# Designing a minibinder against ribonuclease VapC

An arginine projects from one helix of ribonuclease VapC from Niveispirillum, placing a positive charge beside a hydrophobic patch flanked by aspartates. This was the site for a 72-residue helical minibinder. All structures and binding outcomes here came from computer prediction, and none was measured experimentally.

Target sequence: MIVLDTNVLSALMAAKRNPGIVAWADRFRVEDFWTTTINIFELRHGIERVKDAVRRADLDAMYKRVIPAMIGDRLLLVDEVSAHASAVLKARREKDGIVQEIRDTLIAGICVVHGATLATRNVRHFADAGVQLVDPWDEAANT

Starting binder: EEGALFIFLLIVAIIIALERYIKYLKKKKEESGDEDLDKKIEEGEKAKEDLDKLAKKYKKKMRERSKERKNQ

Folding the sequences together gives this model.
């Protein structure tokens, strides 16, 4: 189970500009790819705020073809168990003086509950969160 | 293994660009009445149909590759 963060999903929607990320993703089974409803919110919000109507329409069309093909129904929710795990994580990181963005904390909690690996460019946002991490940009660059 | 995912994603990007081009031609035809644009629109729609078939082929290859790895 590999949870794709918003930056990874965005890169897959822009494959020509991100061939190394697509090559990294192509190493796995399509069934291994999950994401969260938080990541969908971030991706959709990013699309909806694009000022250029032509570019916004192109991104919407890309989303509607790519996300069902790669993710399908493999969406993880912020449920009671994940919310609890996120709250525990948030309290511990506060005691350590770590500034946390709530969306990142919730994503981390979801990944912990499911024993998932999080694929993200922002590995330091999740440092010491008890989440297995992979940075596809680091792996694509470090061959 | 093949770069089936990359090819699929590239084909989808081309389809989207082609859809925008066809929409532009249809709008230009409405404004001008130029019937020579009908041929270009038809050619564009045929190309999109062929690309849709190719995208489905590579989407299937992605899933077949996944099943192959699972069975190993």
């Amino acid at each position: 189970m590999i949870v794709l963060d918003t930056n990874v999903l965005s890169a897959l929607m822009a494959a020509k500009r991100n061939p190394g990320i697509v090559a990294w993703a192509d190493r796995f089974r399509v069934e291994d790819f999950w994401t969260t409803t938080i990541n969908i919110f971030e991706l959709r919000h990013g699309i909806e705020r694009v000022k250029d109507a032509v570019r916004r329409a192109d991104l919407d069309a890309m989303y509607k073809r790519v996300i069902p093909a790669m993710i399908g129904d493999r969406l993880l929710l912020v449920d009671e168990v994940s919310a609890h795990a996120s709250a525990v994580l948030k309290a511990r990181r506060e005691k350590d003086g770590i500034v946390q963005e709530i969306r990142d904390t919730l994503i981390a909690g979801i990944c912990v509950v499911h024993g998932a690996t999080l694929a993200t460019r922002n590995v330091r946002h999740f440092a010491d969160a008890g989440v297995q991490l992979v940075d596809p940009w680091d792996e694509a660059a470090n061959t | 293994e093949e770069g089936a995912l990359f090819i699929f994603l590239l084909i989808v990007a081309i389809i989207i660009a082609l859809e925008r081009y066809i929409k532009y031609l249809k709008k230009k035809k409405e404004e001008s009445g130029d019937e020579d644009l009908d041929k270009k629109i038809e050619e564009g729609e045929k190309a999109k149909e062929d690309l849709d078939k190719l995208a489905k082929k590579y989407k299937k290859k992605m899933r077949e590759r996944s099943k192959e790895r699972k069975n190993q």

The binder's first helix lay along the patch, while its second passed the arginine, target Arg65, and the loop around target Arg29. Each design was made from, and compared with, the best design so far. Mutated residues always belong to the binder.

## 1. Positions 8 and 70

Aspartate in place of Phe8, with valine in place of Lys70, was expected to hurt badly. Phe8 had rested on target Ala69, whereas Lys70 only grazed the target. No reliable pose emerged, but trading a hydrophobic contact for a charge was a plausible cause.

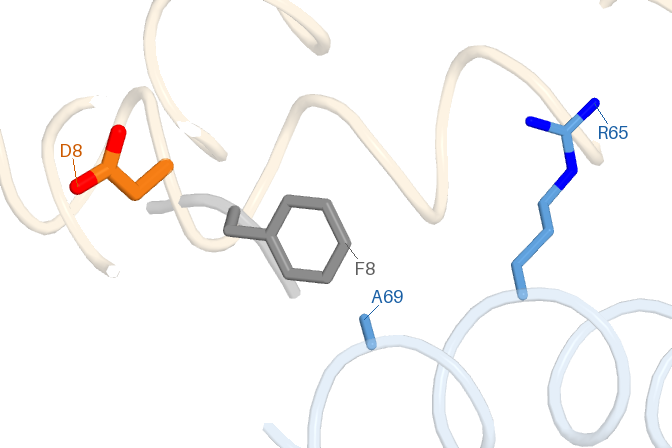
Aspartate in place of Phe8, overlaid on the earlier pose near target Arg65 and Ala69, with the old side chain gray, the new orange and target residues blue. Here and below, any dashes link polar atoms that lie close in one sampled model; the text counts only contacts that most of the models share.

## 2. Positions 52 and 66

With tryptophan in place of Asp52 and methionine in place of Ser66, the modelled interface deteriorated. Trp52 lay against target Arg65 but could not replace the aspartate's salt bridge. Met66 still touched target Arg29 but lacked serine's hydrogen bond to the target Val30 backbone. Either polar loss could have mattered.

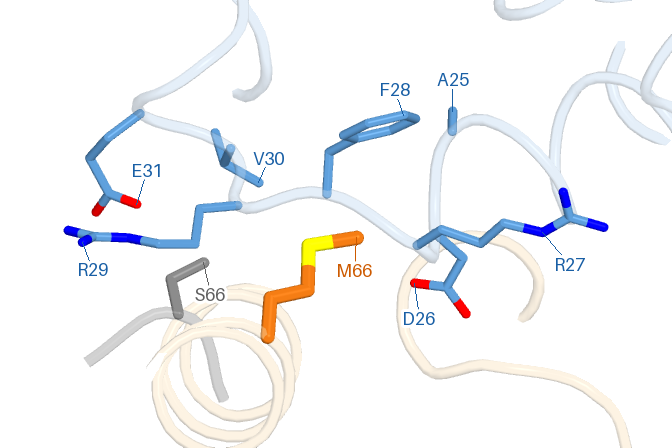
Methionine in place of Ser66, beside target Ala25 through Glu31.

## 3. Positions 5 and 16

Glycine in place of Leu5 and leucine in place of Ile16 were predicted to be very harmful, and the binder's placement became uncertain. Leu5 had nestled among target Val22, Ala25, Asp26 and Met70. Glycine removes that side chain and weakens helices, making it a likelier cause than the conservative mutation at 16.

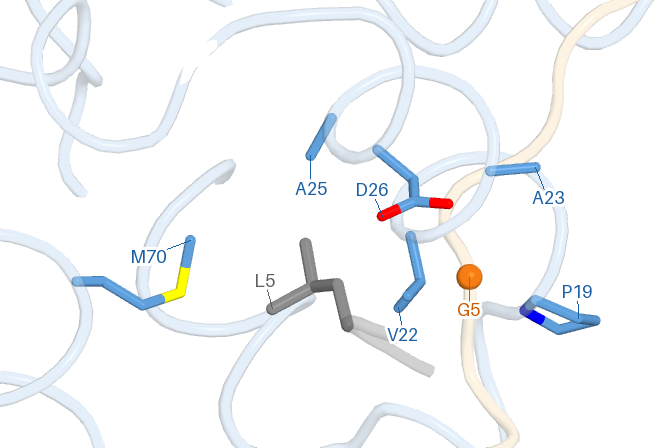
Glycine in place of Leu5, overlaid on the earlier pose near target Val22, Ala25, Asp26 and Met70.

## 4. Positions 16, 59 and 70

Alanine in place of Ile16, methionine in place of Lys59 and aspartate in place of Lys70 left predicted affinity about unchanged. Ala16 hardly reached target Asp58, Ala61 and Met62, which isoleucine had covered. Met59 stayed on target Ala69, and Asp70 formed a salt bridge with target Arg29. Gains and losses may have cancelled.

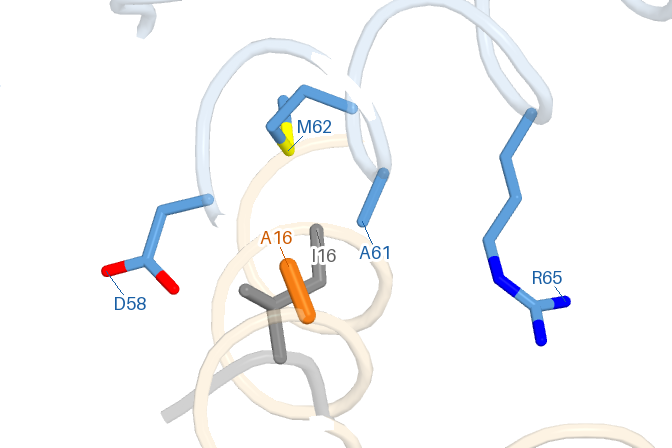
Alanine in place of Ile16, facing target Asp58, Ala61, Met62 and Arg65.

## 5. Positions 52 and 69

Glutamate in place of Asp52 and lysine in place of Arg69 were predicted to be harmless, without benefit. Both preserved charge. Glu52 kept the bridge to target Arg65, and Lys69 hydrogen-bonded to the backbone of target Asp26 and Phe28 instead of Arg27.

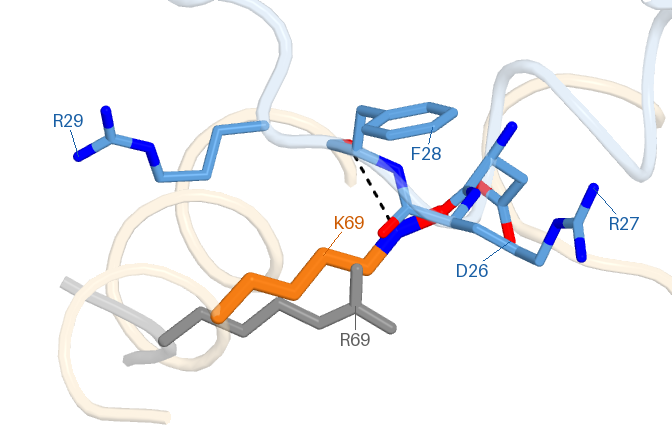
Lysine in place of Arg69, beside target Asp26 through Arg29.

## 6. Positions 16, 65 and 70

Methionine in place of Ile16, asparagine in place of Arg65 and aspartate in place of Lys70 were expected to reduce affinity. Met16 kept isoleucine's partners, and Asp70 again paired with target Arg29. The short, neutral Asn65, however, lost the binder arginine's salt bridge and backbone hydrogen bond with target Asp26, perhaps the costliest change.

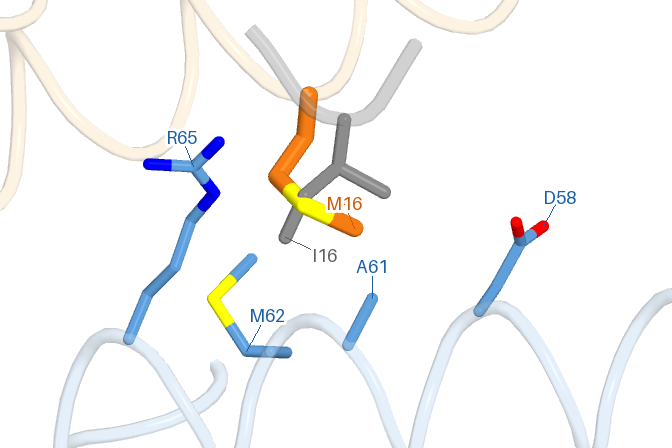
Methionine in place of Ile16, facing target Asp58, Ala61, Met62 and Arg65.

## 7. Positions 6, 69 and 70

Valine in place of Phe6, threonine in place of Arg69 and arginine in place of Lys70 made little predicted difference. Val6 kept target Val22, exchanging Pro19 for Asp26. Thr69 gave up a backbone hydrogen bond and leaned on target Arg29. Arg70 bridged to target Glu31, though repulsion from target Arg29 may have offset that.

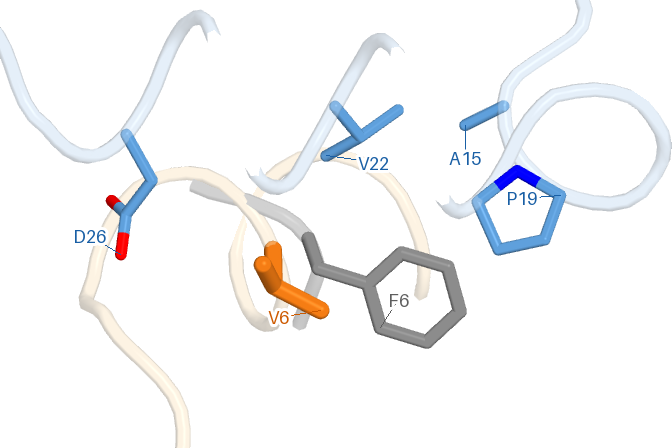
Valine in place of Phe6, near target Ala15, Pro19, Val22 and Asp26.

## 8. Positions 52 and 55

The modelled interface improved with glutamate in place of both Asp52 and Ala55. Alanine had made no lasting contact, but Glu55 joined Glu52 and binder Glu19 in salt bridges to target Arg65. Since Glu52 had brought no evident gain in design 5, the added charge seemed the likelier contributor, though it was not tested alone. Both mutations were carried forward.

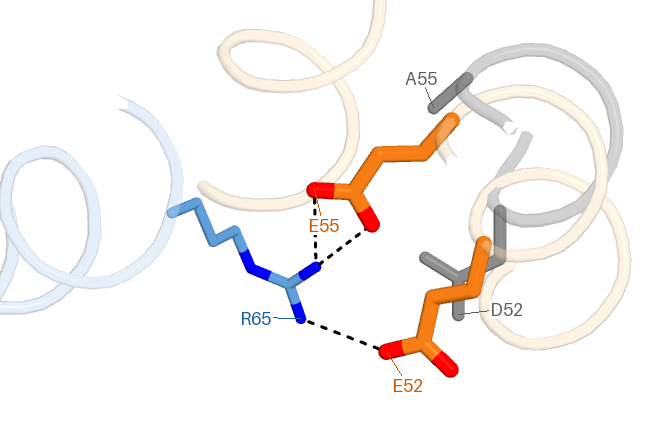
Glutamates in place of Asp52 and Ala55, around target Arg65.

## 9. Positions 23, 66 and 69

Arginine in place of Lys23, aspartate in place of Ser66 and leucine in place of Arg69 were expected to enhance affinity. In design 8's model, neither Lys23 nor Ser66 had held a steady contact. Now Arg23 bridged to target Asp58, and Asp66 hydrogen-bonded to the backbone of target Val30 and Glu31, despite the latter's like charge. Leu69 traded arginine's polar contacts with target Asp26 for packing against Phe28 and Arg29. All three were kept, their separate effects unresolved.

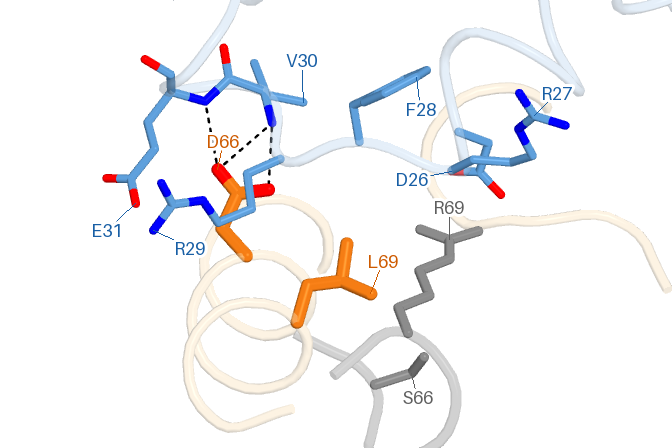
Aspartate in place of Ser66 and leucine in place of Arg69, beside target Asp26 through Glu31, with the old binder overlaid on the new pose.

## 10. Positions 9 and 20

Tyrosine in place of Leu9 and isoleucine in place of Arg20 were expected to reduce affinity sharply, leaving no dependable pose. Leu9 had fitted among target Leu12, Ala15, Val22 and Val66, where a bulky ring with a hydroxyl might not fit. Isoleucine also could not reproduce Arg20's salt bridge to target Asp58.

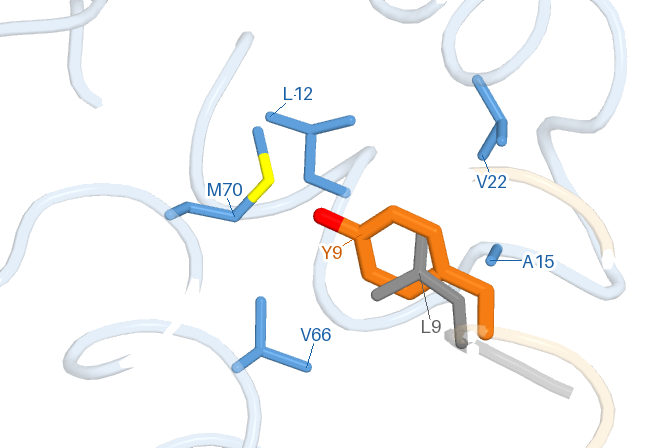
Tyrosine in place of Leu9, among target Leu12, Ala15, Val22, Val66 and Met70.

## 11. Positions 59 and 69

Aspartate in place of Lys59 and glutamine in place of Leu69 were predicted to be harmful. Asp59 barely reached target Ala69, probably for want of lysine's long aliphatic stem. Gln69 lost target Phe28 and only brushed Arg29, while binder Asp66 lost its hydrogen bond to target Glu31.

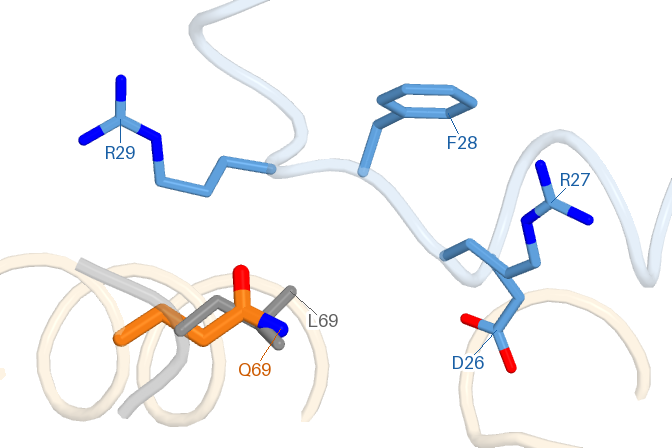
Glutamine in place of Leu69, beside target Asp26 through Arg29.

## 12. Positions 16 and 55

With proline in place of Ile16 and methionine in place of Glu55, the modelled interface deteriorated severely. Pro16 lost target Met62 and, lacking an amide hydrogen, may have distorted the first helix. Met55 could not bridge to target Arg65, and binder Glu52's bridge disappeared too.

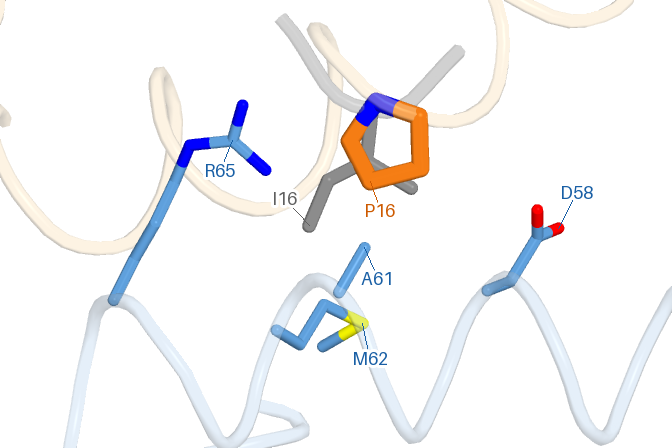
Proline in place of Ile16, facing target Asp58, Ala61, Met62 and Arg65.

## 13. Positions 5 and 16

Isoleucine in place of Leu5 and valine in place of Ile16 were expected to help. Ile5 exchanged target Val22 for Val30 while keeping Ala25, Asp26 and Met70, and the smaller Val16 retained isoleucine's partners. Binder residues 4 to 6 made backbone hydrogen bonds to target Asp26, and binder Ile15 met target Arg65, suggesting a better-seated helix. This became the best design so far.

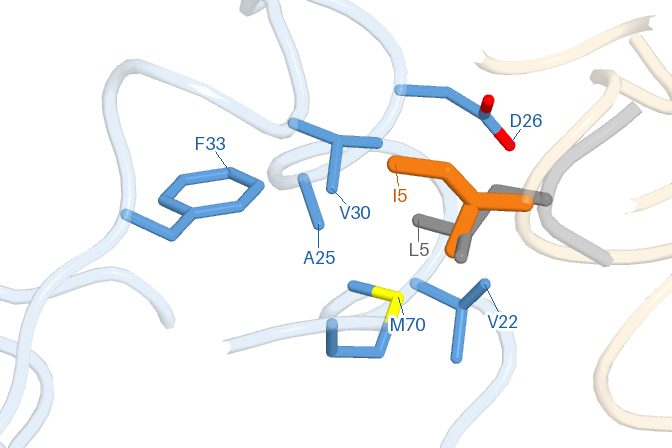
Isoleucine in place of Leu5, near target Ala25, Asp26, Val30 and Met70.

## 14. Positions 3 and 26

Arginine in place of Gly3 and glutamate in place of Lys26 had a neutral predicted effect. Arg3, in a loop, only skimmed target Asp26, as glycine had, and binder position 26 still made no stable contact.

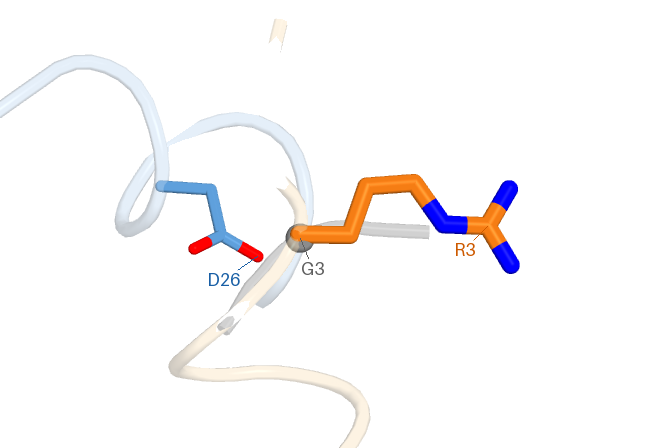
Arginine in place of Gly3, near target Asp26.

## 15. Positions 3 and 6

Arginine in place of Gly3, now with leucine in place of Phe6, was expected neither to help nor to hurt. Arg3 remained peripheral. Leu6 preserved the contact with target Val22 and the backbone hydrogen bond to Asp26, so a ring seemed unnecessary there.

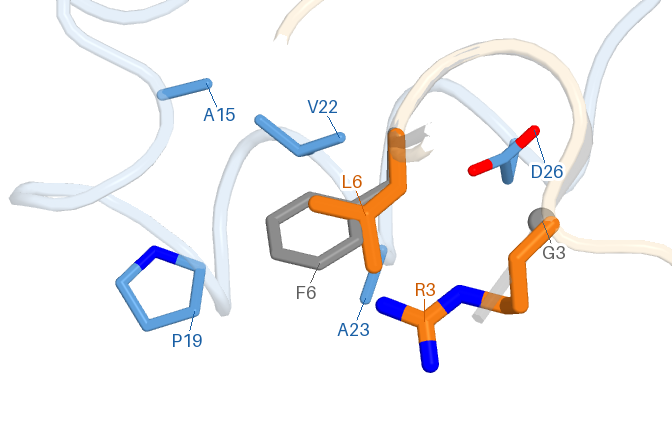
Leucine in place of Phe6 and arginine in place of Gly3, near target Pro19, Val22, Ala23 and Asp26.

## 16. Positions 9 and 19

Phenylalanine in place of Leu9 and glutamine in place of Glu19 were predicted to be highly harmful. Phe9 kept leucine's partners and added target Met70, so lost packing was no explanation, though crowding was possible. Neutral Gln19 forfeited the salt bridge to target Arg65.

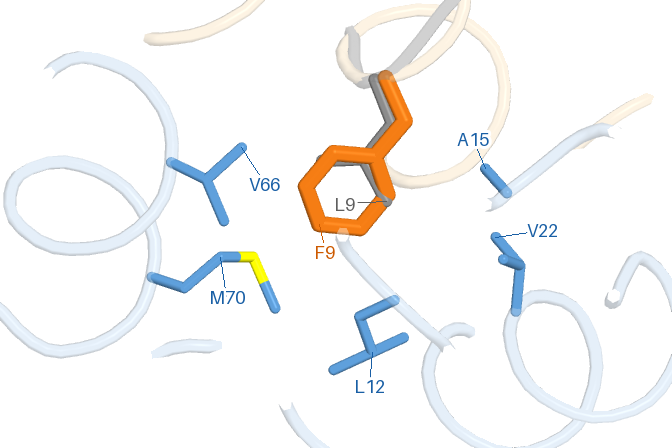
Phenylalanine in place of Leu9, among target Leu12, Ala15, Val22, Val66 and Met70.

## 17. Positions 10 and 20

Aspartate in place of Leu10 and lysine in place of Arg20 were expected to hurt. Lys20 retained arginine's contacts with target Val54 and Asp58. Asp10 swapped packing on target Lys16 for a bridge to Arg17, and binder Leu9 lost target Ala15. A charge beside the hydrophobic core may have loosened it.

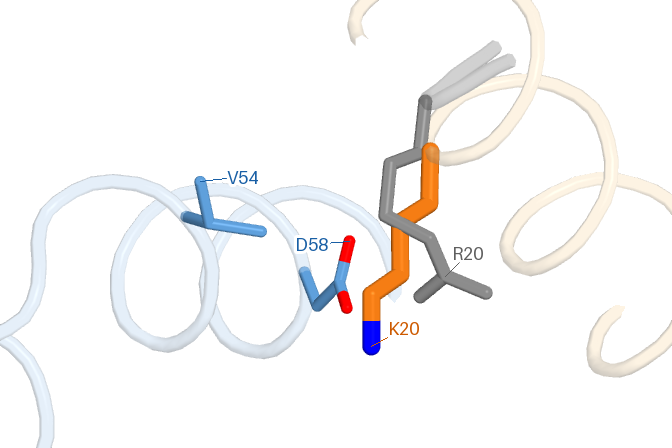
Lysine in place of Arg20, near target Val54 and Asp58.

## What this target wants

Design 13, which also carried the mutations of designs 8 and 9, was the best overall. Its interface was confidently modelled and predicted to be far better than the starting one.

Final binder: EEGAIFIFLLIVAIIVALERYIRYLKKKKEESGDEDLDKKIEEGEKAKEDLEKLEKKYKKKMRERDKELKNQ

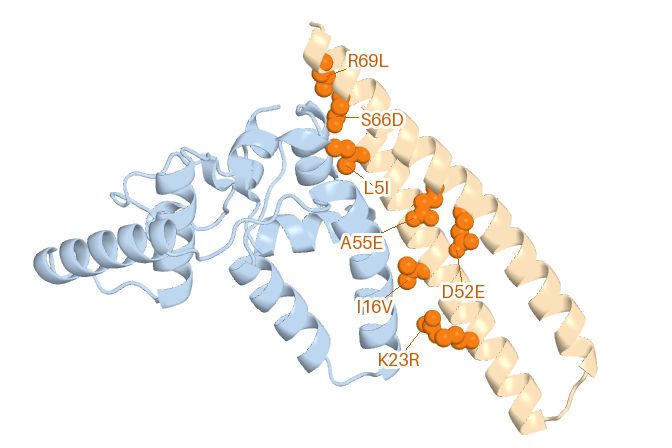
The final complex, with the target pale blue, the binder pale orange and side chains that differ from the start as orange spheres.

The predictions favored a hydrophobic first-helix face: binder Ile5, Phe8, Leu9, Leu10, Val12 and Val16, with smaller hydrophobic residues tolerated at 6. Around it they favored complementary charges: binder Glu19, Glu52 and Glu55 for target Arg65, binder Arg20 and Arg23 for target Asp58, and binder Arg65 for target Asp26. On the second helix, they favored a long side chain at 59, a backbone hydrogen-bond acceptor such as aspartate at 66, and leucine at 69.

They disfavored designs with glycine at 5, aspartate at 8, 10 or 59, aromatic rings at 9, proline at 16, or lost salt bridges to those target charges. Because mutations always came in groups, each of these preferences remained an inference.